# Nanobody substitutions against a PemK/MazF family toxin

The target is a PemK/MazF family toxin from a type II toxin-antitoxin system of the Rhizobium/Agrobacterium group. Its binding site combines strands and loops and carries hydrophobic, polar and charged side chains. The binder is a 116-residue nanobody. All structures and changes in binding described here are computational predictions, not observations.

Target sequence: MAITFSPKRGAILMCDFDMSFVEPEMRKKRQVAVISIASNNHRHGAMPGTCTIIPFSTVEPKTIDPDDIFFPLGSYWSLTVPCWARCKLITTVSHARLDLVLRNGKRHPSEFLRSEHMDEIAKGINYSLGF

Starting nanobody: QVQLQESGGGLVQAGGSLRLSCVASGRISSNNPMVWFRQAPGKERKFVAAIVRSTTYYAESVKGRFTISRDNAKNTVHLQMNSLKPEDTAVYYCHSYDSDTGDFYWGKGTQVTVSS

Folding the sequences together gives this model.
């Protein structure tokens, strides 16, 4: 069930990529980090808005570049396996693709990335986009 | 809908070995991660080892001593624990993530006690 609130920057949420994808886009459900600012995350009344996200992947990159940020376990309960924030897969999605992270079928309030991880992601995004 | 059942825990002397197993009662794709966590009394749950497809990951404290493996035909993951230390004493939990549903599954845990 999609979120009914405006996501905040740094939130770790679940994103459904299976809806209307084209290969080699991200598939299935994956945790994502919301990276867009509040003015870009709001809903349109009762209708979903959009936000910009970075997905997490359990697949090790063939070449580890500055835009591949490793997250070891223990930092966030929402990231229970070793994974990589893939800044090169930055994308804007509808709130309709987003849900809270589930544990045994139950939704839990979102965790938020700490500032040091948000800083690493910002550097990774700049690298990916050539800024 | 997916249930995880751990087994193989028990009491062992330091330097000994144990083999933990985790059996999934539902269909879990071989592409979904299977993970072991452990929780010592009064401590937070900590990562031990993970297998994602054929790639394995280990906490630094267990590298070289523990080996994770997967038997996809039996829907089972194993944790071979060698050279056990008293610091390895904990409840060991099996964990999986289902990328089709986006849900995390946890087992009930199995106790491992390493005596000095």
């Amino acid at each position: 069930m999609a979120i009914t609130f405006s996501p905040k920057r740094g939130a770790i949420l679940m994103c459904d990529f299976d809806m209307s994808f084209v290969e080699p886009e991200m598939r299935k459900k994956r945790q994502v980090a919301v990276i867009s600012i509040a003015s870009n995350n709001h809903r349109h009344g009762a209708m979903p808005g959009t936000c910009t996200i970075i997905p997490f992947s359990t697949v090790e990159p063939k070449t580890i570049d500055p835009d591949d940020i490793f997250f070891p376990l223990g930092s966030y309960w929402s990231l229970t396996v070793p994974c990589w924030a893939r800044c090169k897969l930055i994308t804007t999605v509808s709130h309709a693709r987003l849900d809270l992270v589930l544990r045994n079928g139950k939704r839990h309030p979102s965790e938020f990335l700490r500032s040091e991880h948000m800083d690493e992601i910002a550097k990774g995004i700049n690298y990916s986009l050539g800024f | 809908q997916v249930q995880l059942q751990e087994s193989g825990g028990g009491l062992v002397q330091a330097g000994g070995s144990l083999r933990l197993s985790c059996v999934a009662s539902g269909r879990i794709s071989s592409n979904n991660p299977m993970v072991w966590f452990r929780q010592a009394p009064g401590k937070e749950r900590k990562f031990v080892a993970a297998i994602v497809r054929s790639t394995t990951y280990y906490a630094e404290s267990v590298k070289g001593r523990f080996t994770i493996s997967r038997d996809n035909a039996k829907n089972t993951v194993h944790l071979q624990m060698n050279s056990l230390k008293p610091e390895d004493t904990a409840v060991y939990y099996c964990h999986s993530y289902d990328s089709d549903t986006g849900d995390f599954y946890w087992g009930k845990g199995t106790q491992v006690t390493v005596s000095s």

Numbering is sequential along each chain rather than by an antibody scheme. All substitutions are in the nanobody, and toxin residues are marked as the target's.

## The CDR3 loop

The first candidate is p.Asn32Asp + p.Tyr97Phe + p.Phe104Leu. Asn32 in CDR1 has no stable contact. In CDR3, Tyr97 rests on target Met14 and hydrogen-bonds to the backbone of target Lys29, while Phe104 lies against target Ser78 and Thr80 and pairs its backbone with target Asn104.

This is a better predicted binder and becomes the current lead. Asp32 remains uninvolved, and Phe97 trades the hydrogen bond for packing on target Gln31 alongside Met14. Leu104 meets target Trp77, Ser78 and Val101 and adds backbone pairing with target Leu102. A better hydrophobic fit is plausible, but no single substitution can be credited.

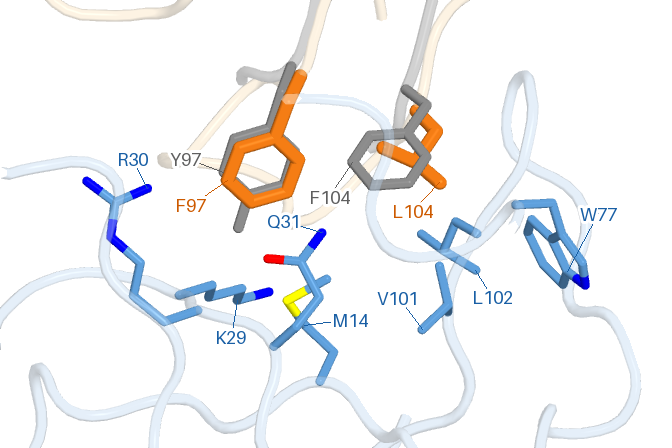
Substitutions p.Phe104Leu and p.Tyr97Phe near target Met14, Gln31, Trp77 and Val101, with old side chains gray, new ones orange and target residues blue. Throughout, dashed lines are the polar contacts of just the one model drawn; only those that persist from model to model count as bonds in the text.

Next, p.Phe97Asn replaces the ring lying on target Met14 and Gln31. The modelled interface deteriorates sharply, and no reliable pose emerges. A small polar amide probably cannot cover the methionine as an aromatic ring does.

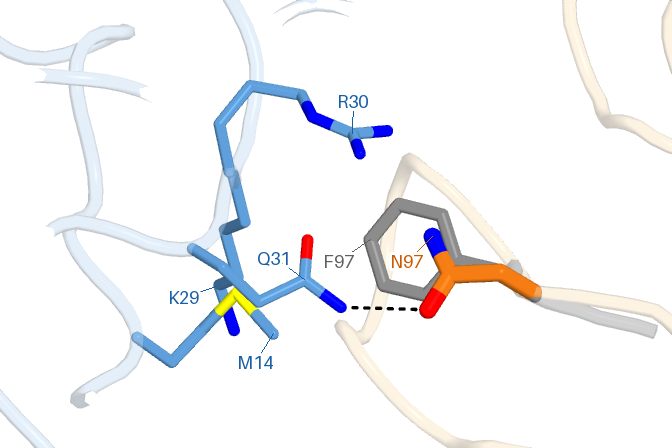
Substitution p.Phe97Asn beside target Met14, Lys29 and Gln31.

The candidate p.Asp100Tyr + p.Thr101Tyr + p.Leu104His alters Asp100's salt bridge to target Lys28, Thr101's glancing contact with target Lys29 and Leu102, and Leu104's packing on target Trp77 and Val101. It is a much poorer predicted binder, with no dependable placement. Lost charge pairing, added bulk and polarity in a hydrophobic spot could each contribute.

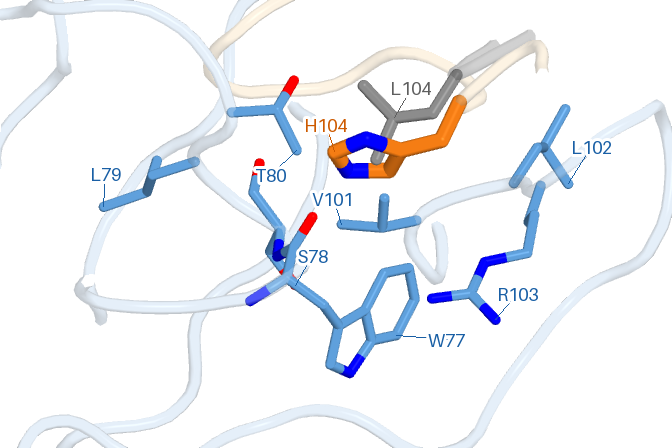
Substitution p.Leu104His, overlaid on the earlier pose, near target Trp77, Ser78 and Val101.

Ser99 leans on target Lys28 and forms a backbone hydrogen bond with target Lys29. With p.Ser99Pro, predicted binding is essentially unchanged, so the current lead stays. Proline keeps both contacts, suggesting that the serine hydroxyl is dispensable.

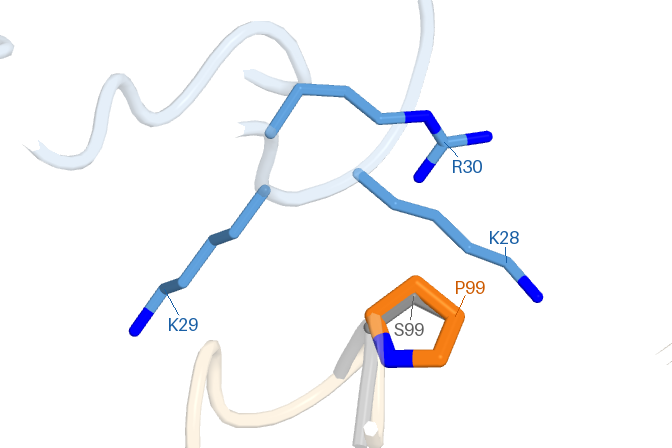
Substitution p.Ser99Pro beside target Lys28, Lys29 and Arg30.

The same serine, against target Lys28 and Lys29, is replaced in p.Ser99Arg. This is computed to be highly unfavorable and leaves the pose uncertain. A long cation is probably repelled by the target's Lys28, Lys29 and Arg30.

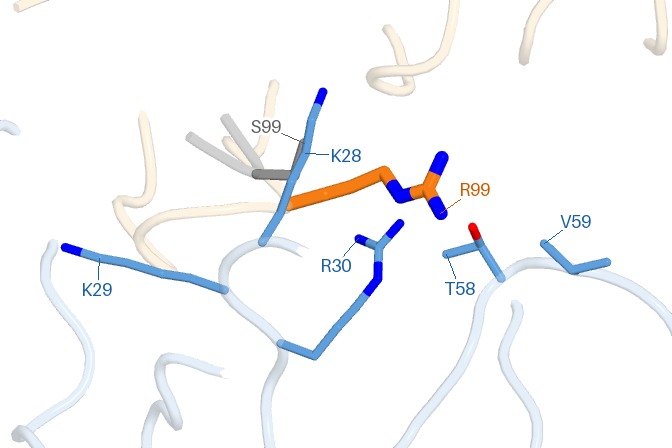
Substitution p.Ser99Arg, overlaid on the earlier pose, near target Lys28, Lys29 and Arg30.

In p.Arg53Gly + p.Phe97Tyr + p.Leu104Gln, CDR2 gives up an arginine close to the like-charged target Arg30. Phe97, on target Met14 and Gln31, and Leu104, on target Trp77, Ser78 and Val101, also change. The candidate comes out far behind in the prediction and has no well-defined pose. The starting design accommodates Tyr97, so a polar residue at 104 or a more flexible CDR2 seems likelier to be responsible.

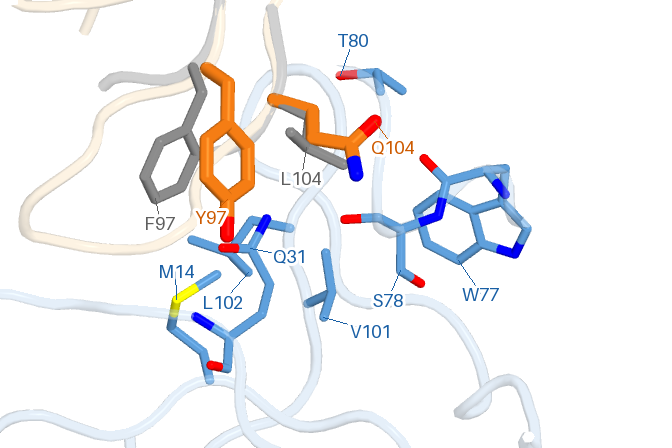
Substitutions p.Leu104Gln and p.Phe97Tyr, overlaid on the earlier pose, near target Met14, Gln31, Trp77 and Val101.

## CDR3 and the target loop around Asn104

The substitution p.Tyr105Lys removes a ring that rests on target Asn104. It is predicted to strengthen binding, and this candidate becomes the current lead. Lys105 only grazes that asparagine, so the contacts do not explain the gain.

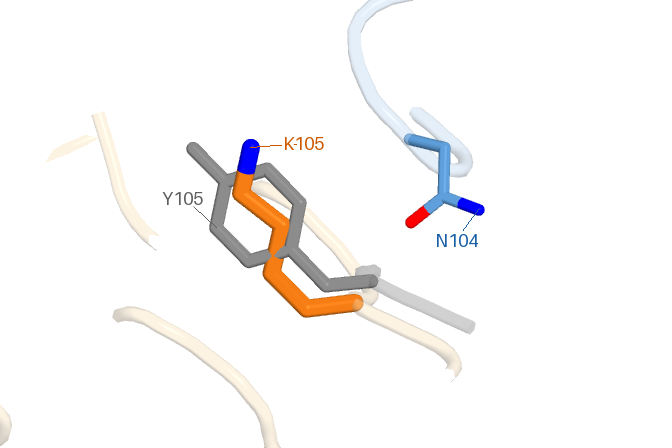
Substitution p.Tyr105Lys beside target Asn104.

The candidate p.Ser99Asp + p.Asp100Ala + p.Leu104Asn changes Ser99 and Asp100, which both contact target Lys28, and Leu104, which sits against target Trp77 and Val101. The modelled interface deteriorates greatly.

Asp99 forms salt bridges with target Lys28 and Arg30, while Ala100 loses its bridge and merely brushes target Lys29. The binder's Asn104 hydrogen-bonds to target Thr80 and the Leu102 backbone but gives up leucine's packing. Elsewhere, the binder's Pro33, Val52 and Tyr57 gain contact with target Thr58, Pro82 and Phe70, respectively. The additions apparently fail to offset the losses.

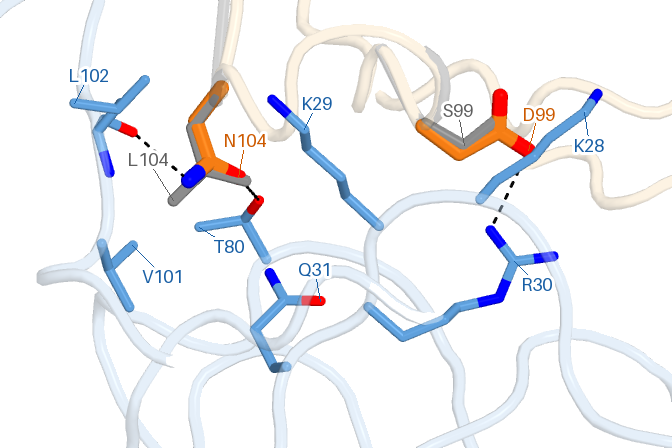
Substitutions p.Leu104Asn and p.Ser99Asp near target Lys28, Arg30, Thr80 and Leu102.

With p.Leu104Ile, an isomer replaces the leucine touching target Trp77, Ser78 and Val101. The result is a far poorer predicted binder. Isoleucine keeps the backbone pairing and its contacts with target Ser78 and Val101, but exchanges target Trp77 for Thr80 and Arg103. Shape seems to matter as well as hydrophobicity, with branching next to the backbone fitting poorly.

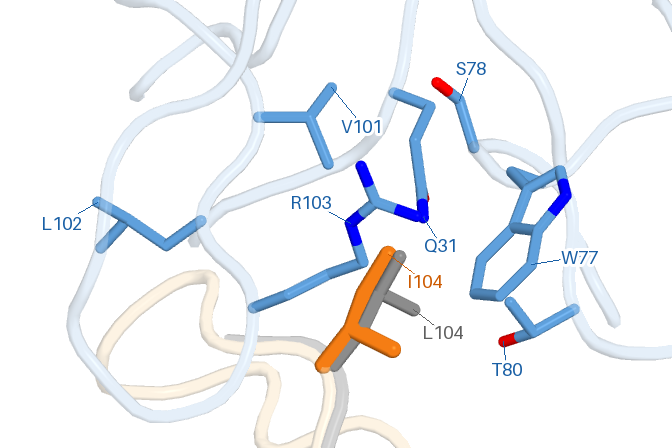
Substitution p.Leu104Ile among target Trp77, Thr80, Val101 and Arg103.

Taken alone, p.Leu104Gln puts an amide in place of the same leucine on target Trp77 and Val101. It is predicted to weaken binding. Glutamine retains the backbone pairing, hydrogen-bonds to the backbone of target Ser78 and touches target Arg103, which the binder's Trp106 no longer reaches. The new bond probably does not repay the lost packing on target Trp77 and Val101.

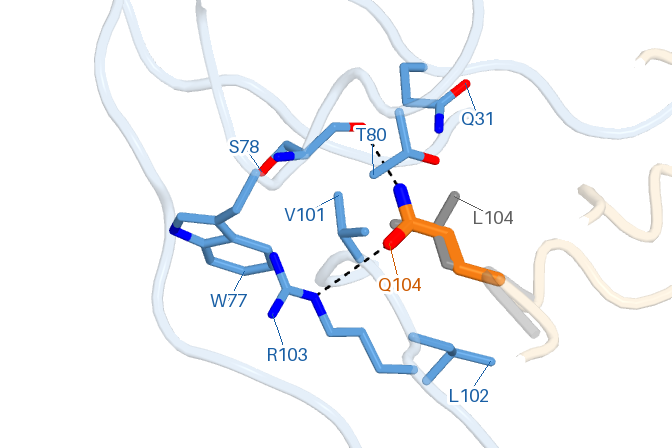
Substitution p.Leu104Gln among target Trp77, Ser78, Val101 and Arg103.

The binder's Gly102 makes only faint contact with target Met14, Lys29 and Leu102. The substitution p.Gly102Ser is computed to be strongly unfavorable, and the binder cannot be placed with confidence. There may be no room for a side chain, or the loop may need a conformation that favors glycine.

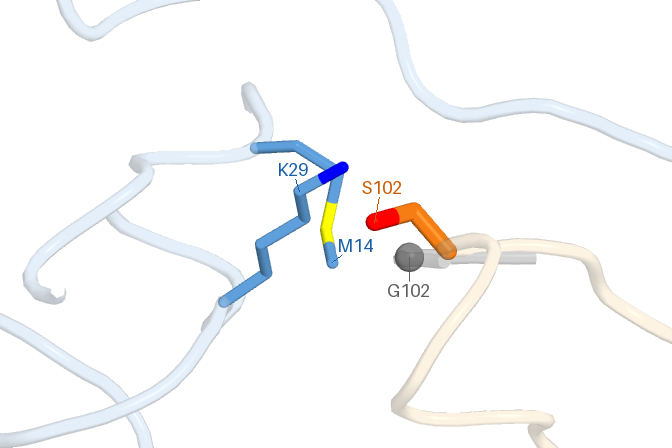
Substitution p.Gly102Ser near target Met14 and Lys29.

## CDR2 alongside CDR3

The candidate p.Val52Arg + p.Leu104Gln + p.Lys105Tyr changes CDR2's Val52, which rests on target Thr58, along with Leu104 on target Trp77 and Val101, and Lys105 at the edge of target Asn104. It falls far behind in the prediction, without a credible pose. Both CDR3 changes run against earlier single-substitution results, so the effect of arginine is unresolved.

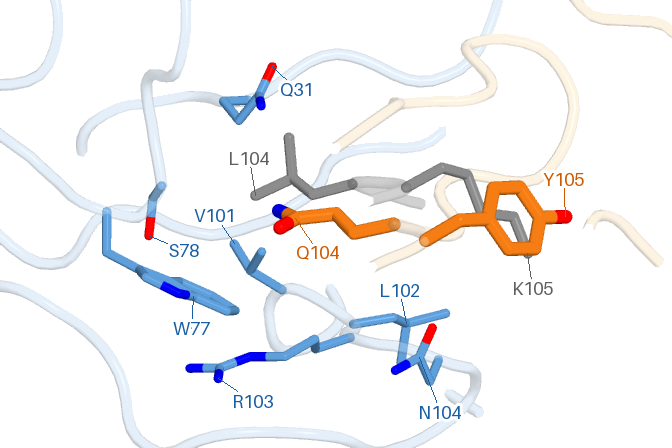
Substitutions p.Leu104Gln and p.Lys105Tyr near target Trp77, Val101 and Asn104.

In p.Val52Asn, only the valine on target Thr58 changes. The modelled interface improves, making this candidate the current lead. Asn52 hydrogen-bonds to the backbone of target Thr58 and packs against target Pro82. The binder's Pro33 gains contact with both, and its framework Phe37 reaches target Gly74. A compact amide probably satisfies a backbone group that valine cannot, helping neighboring residues settle.

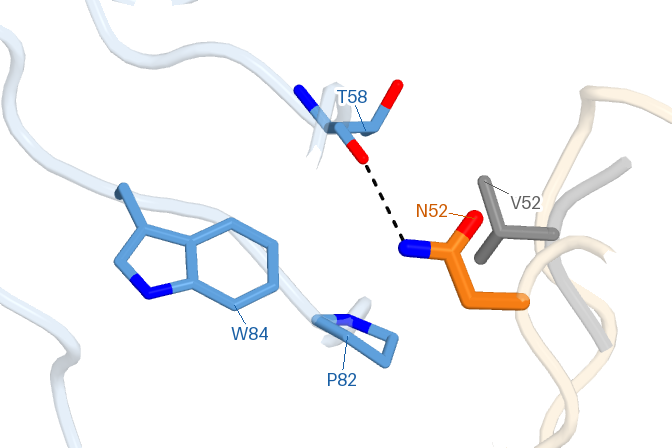
Substitution p.Val52Asn near target Thr58, Pro82 and Trp84.

The candidate p.Asn52Ser + p.Tyr57Ile + p.His95Arg replaces that asparagine on target Thr58 and Pro82, the CDR2 tyrosine on target Phe70 and Pro82, and the CDR3 histidine that touches and hydrogen-bonds to target Thr80. It is predicted to weaken binding severely, and no trustworthy pose remains. A shorter polar group, a lost ring and a bulky new charge are all possible causes.

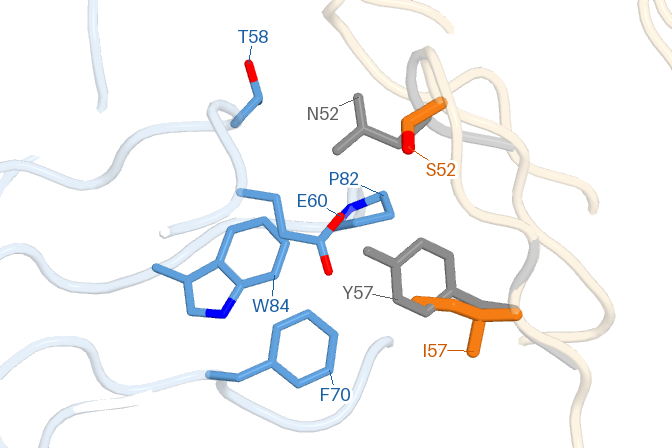
Substitutions p.Tyr57Ile and p.Asn52Ser, overlaid on the earlier pose, near target Thr58, Phe70 and Pro82.

In p.Tyr57His + p.Ser99Glu + p.Asp103Val, the outgoing Tyr57 lies on target Phe70 and Pro82, and Ser99 on target Lys28 and Lys29. The binder's Asp103 packs against target Leu102 and Asn104 and hydrogen-bonds to the backbone of target Asn104 and Gly105. The combination is computed to be very unfavorable.

His57 keeps the same partners and Glu99 adds salt bridges to target Lys28 and Arg30, but Val103 holds no lasting contact. The binder's Pro33 and Asn52 also lose target Pro82, and its Phe37 loses target Gly74. Removing the aspartate anchor is a plausible cause, though it is not tested alone.

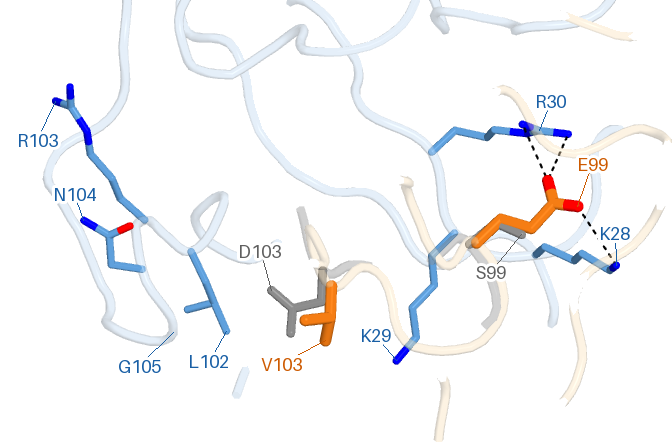
Substitutions p.Ser99Glu and p.Asp103Val near target Lys28, Arg30, Asn104 and Gly105.

## The complete interface

The best design carries p.Asn32Asp + p.Val52Asn + p.Tyr97Phe + p.Phe104Leu + p.Tyr105Lys. It is a far better predicted binder than the starting nanobody, and its interface is modelled with confidence.

Final nanobody: QVQLQESGGGLVQAGGSLRLSCVASGRISSNDPMVWFRQAPGKERKFVAAINRSTTYYAESVKGRFTISRDNAKNTVHLQMNSLKPEDTAVYYCHSFDSDTGDLKWGKGTQVTVSS

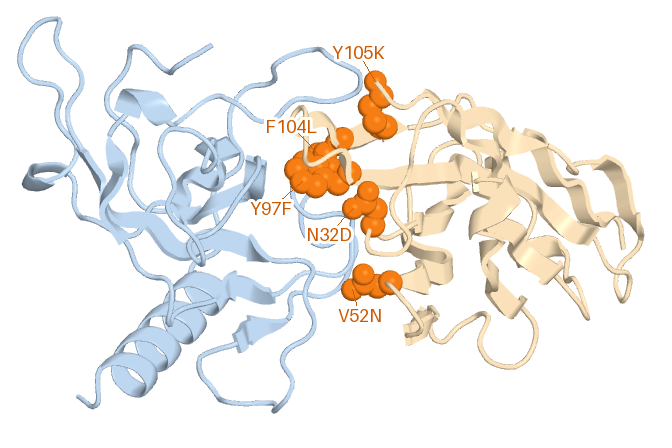
The final complex, with the target pale blue, the binder pale orange and side chains that differ from the start as orange spheres.

In CDR3, the predictions favor an aromatic ring at 97 over target Met14, glycine at 102, and leucine at 104 against target Trp77 and Val101, with its backbone paired to the target loop. Serine or proline suits 99, and lysine is preferred to tyrosine at 105. The binder's His95, Asp100 and Asp103 supply polar anchors to target Thr80, Lys28 and the Asn104–Gly105 backbone, respectively, although none is varied alone.

Outside CDR3, the predictions favor asparagine at 52 for the backbone of target Thr58. The binder's Pro33, Val35, Ala50 and Tyr57 cover target Val81 and Pro82, its framework Phe37, Phe47 and Trp106 extend the packing, and its Thr55 hydrogen-bonds to target Glu60.

The predictions argue against asparagine at 97, arginine at 99, serine at 102, and isoleucine or polar side chains at 104. Extra salt bridges from position 99 do not rescue candidates that give up established packing or hydrogen bonds elsewhere.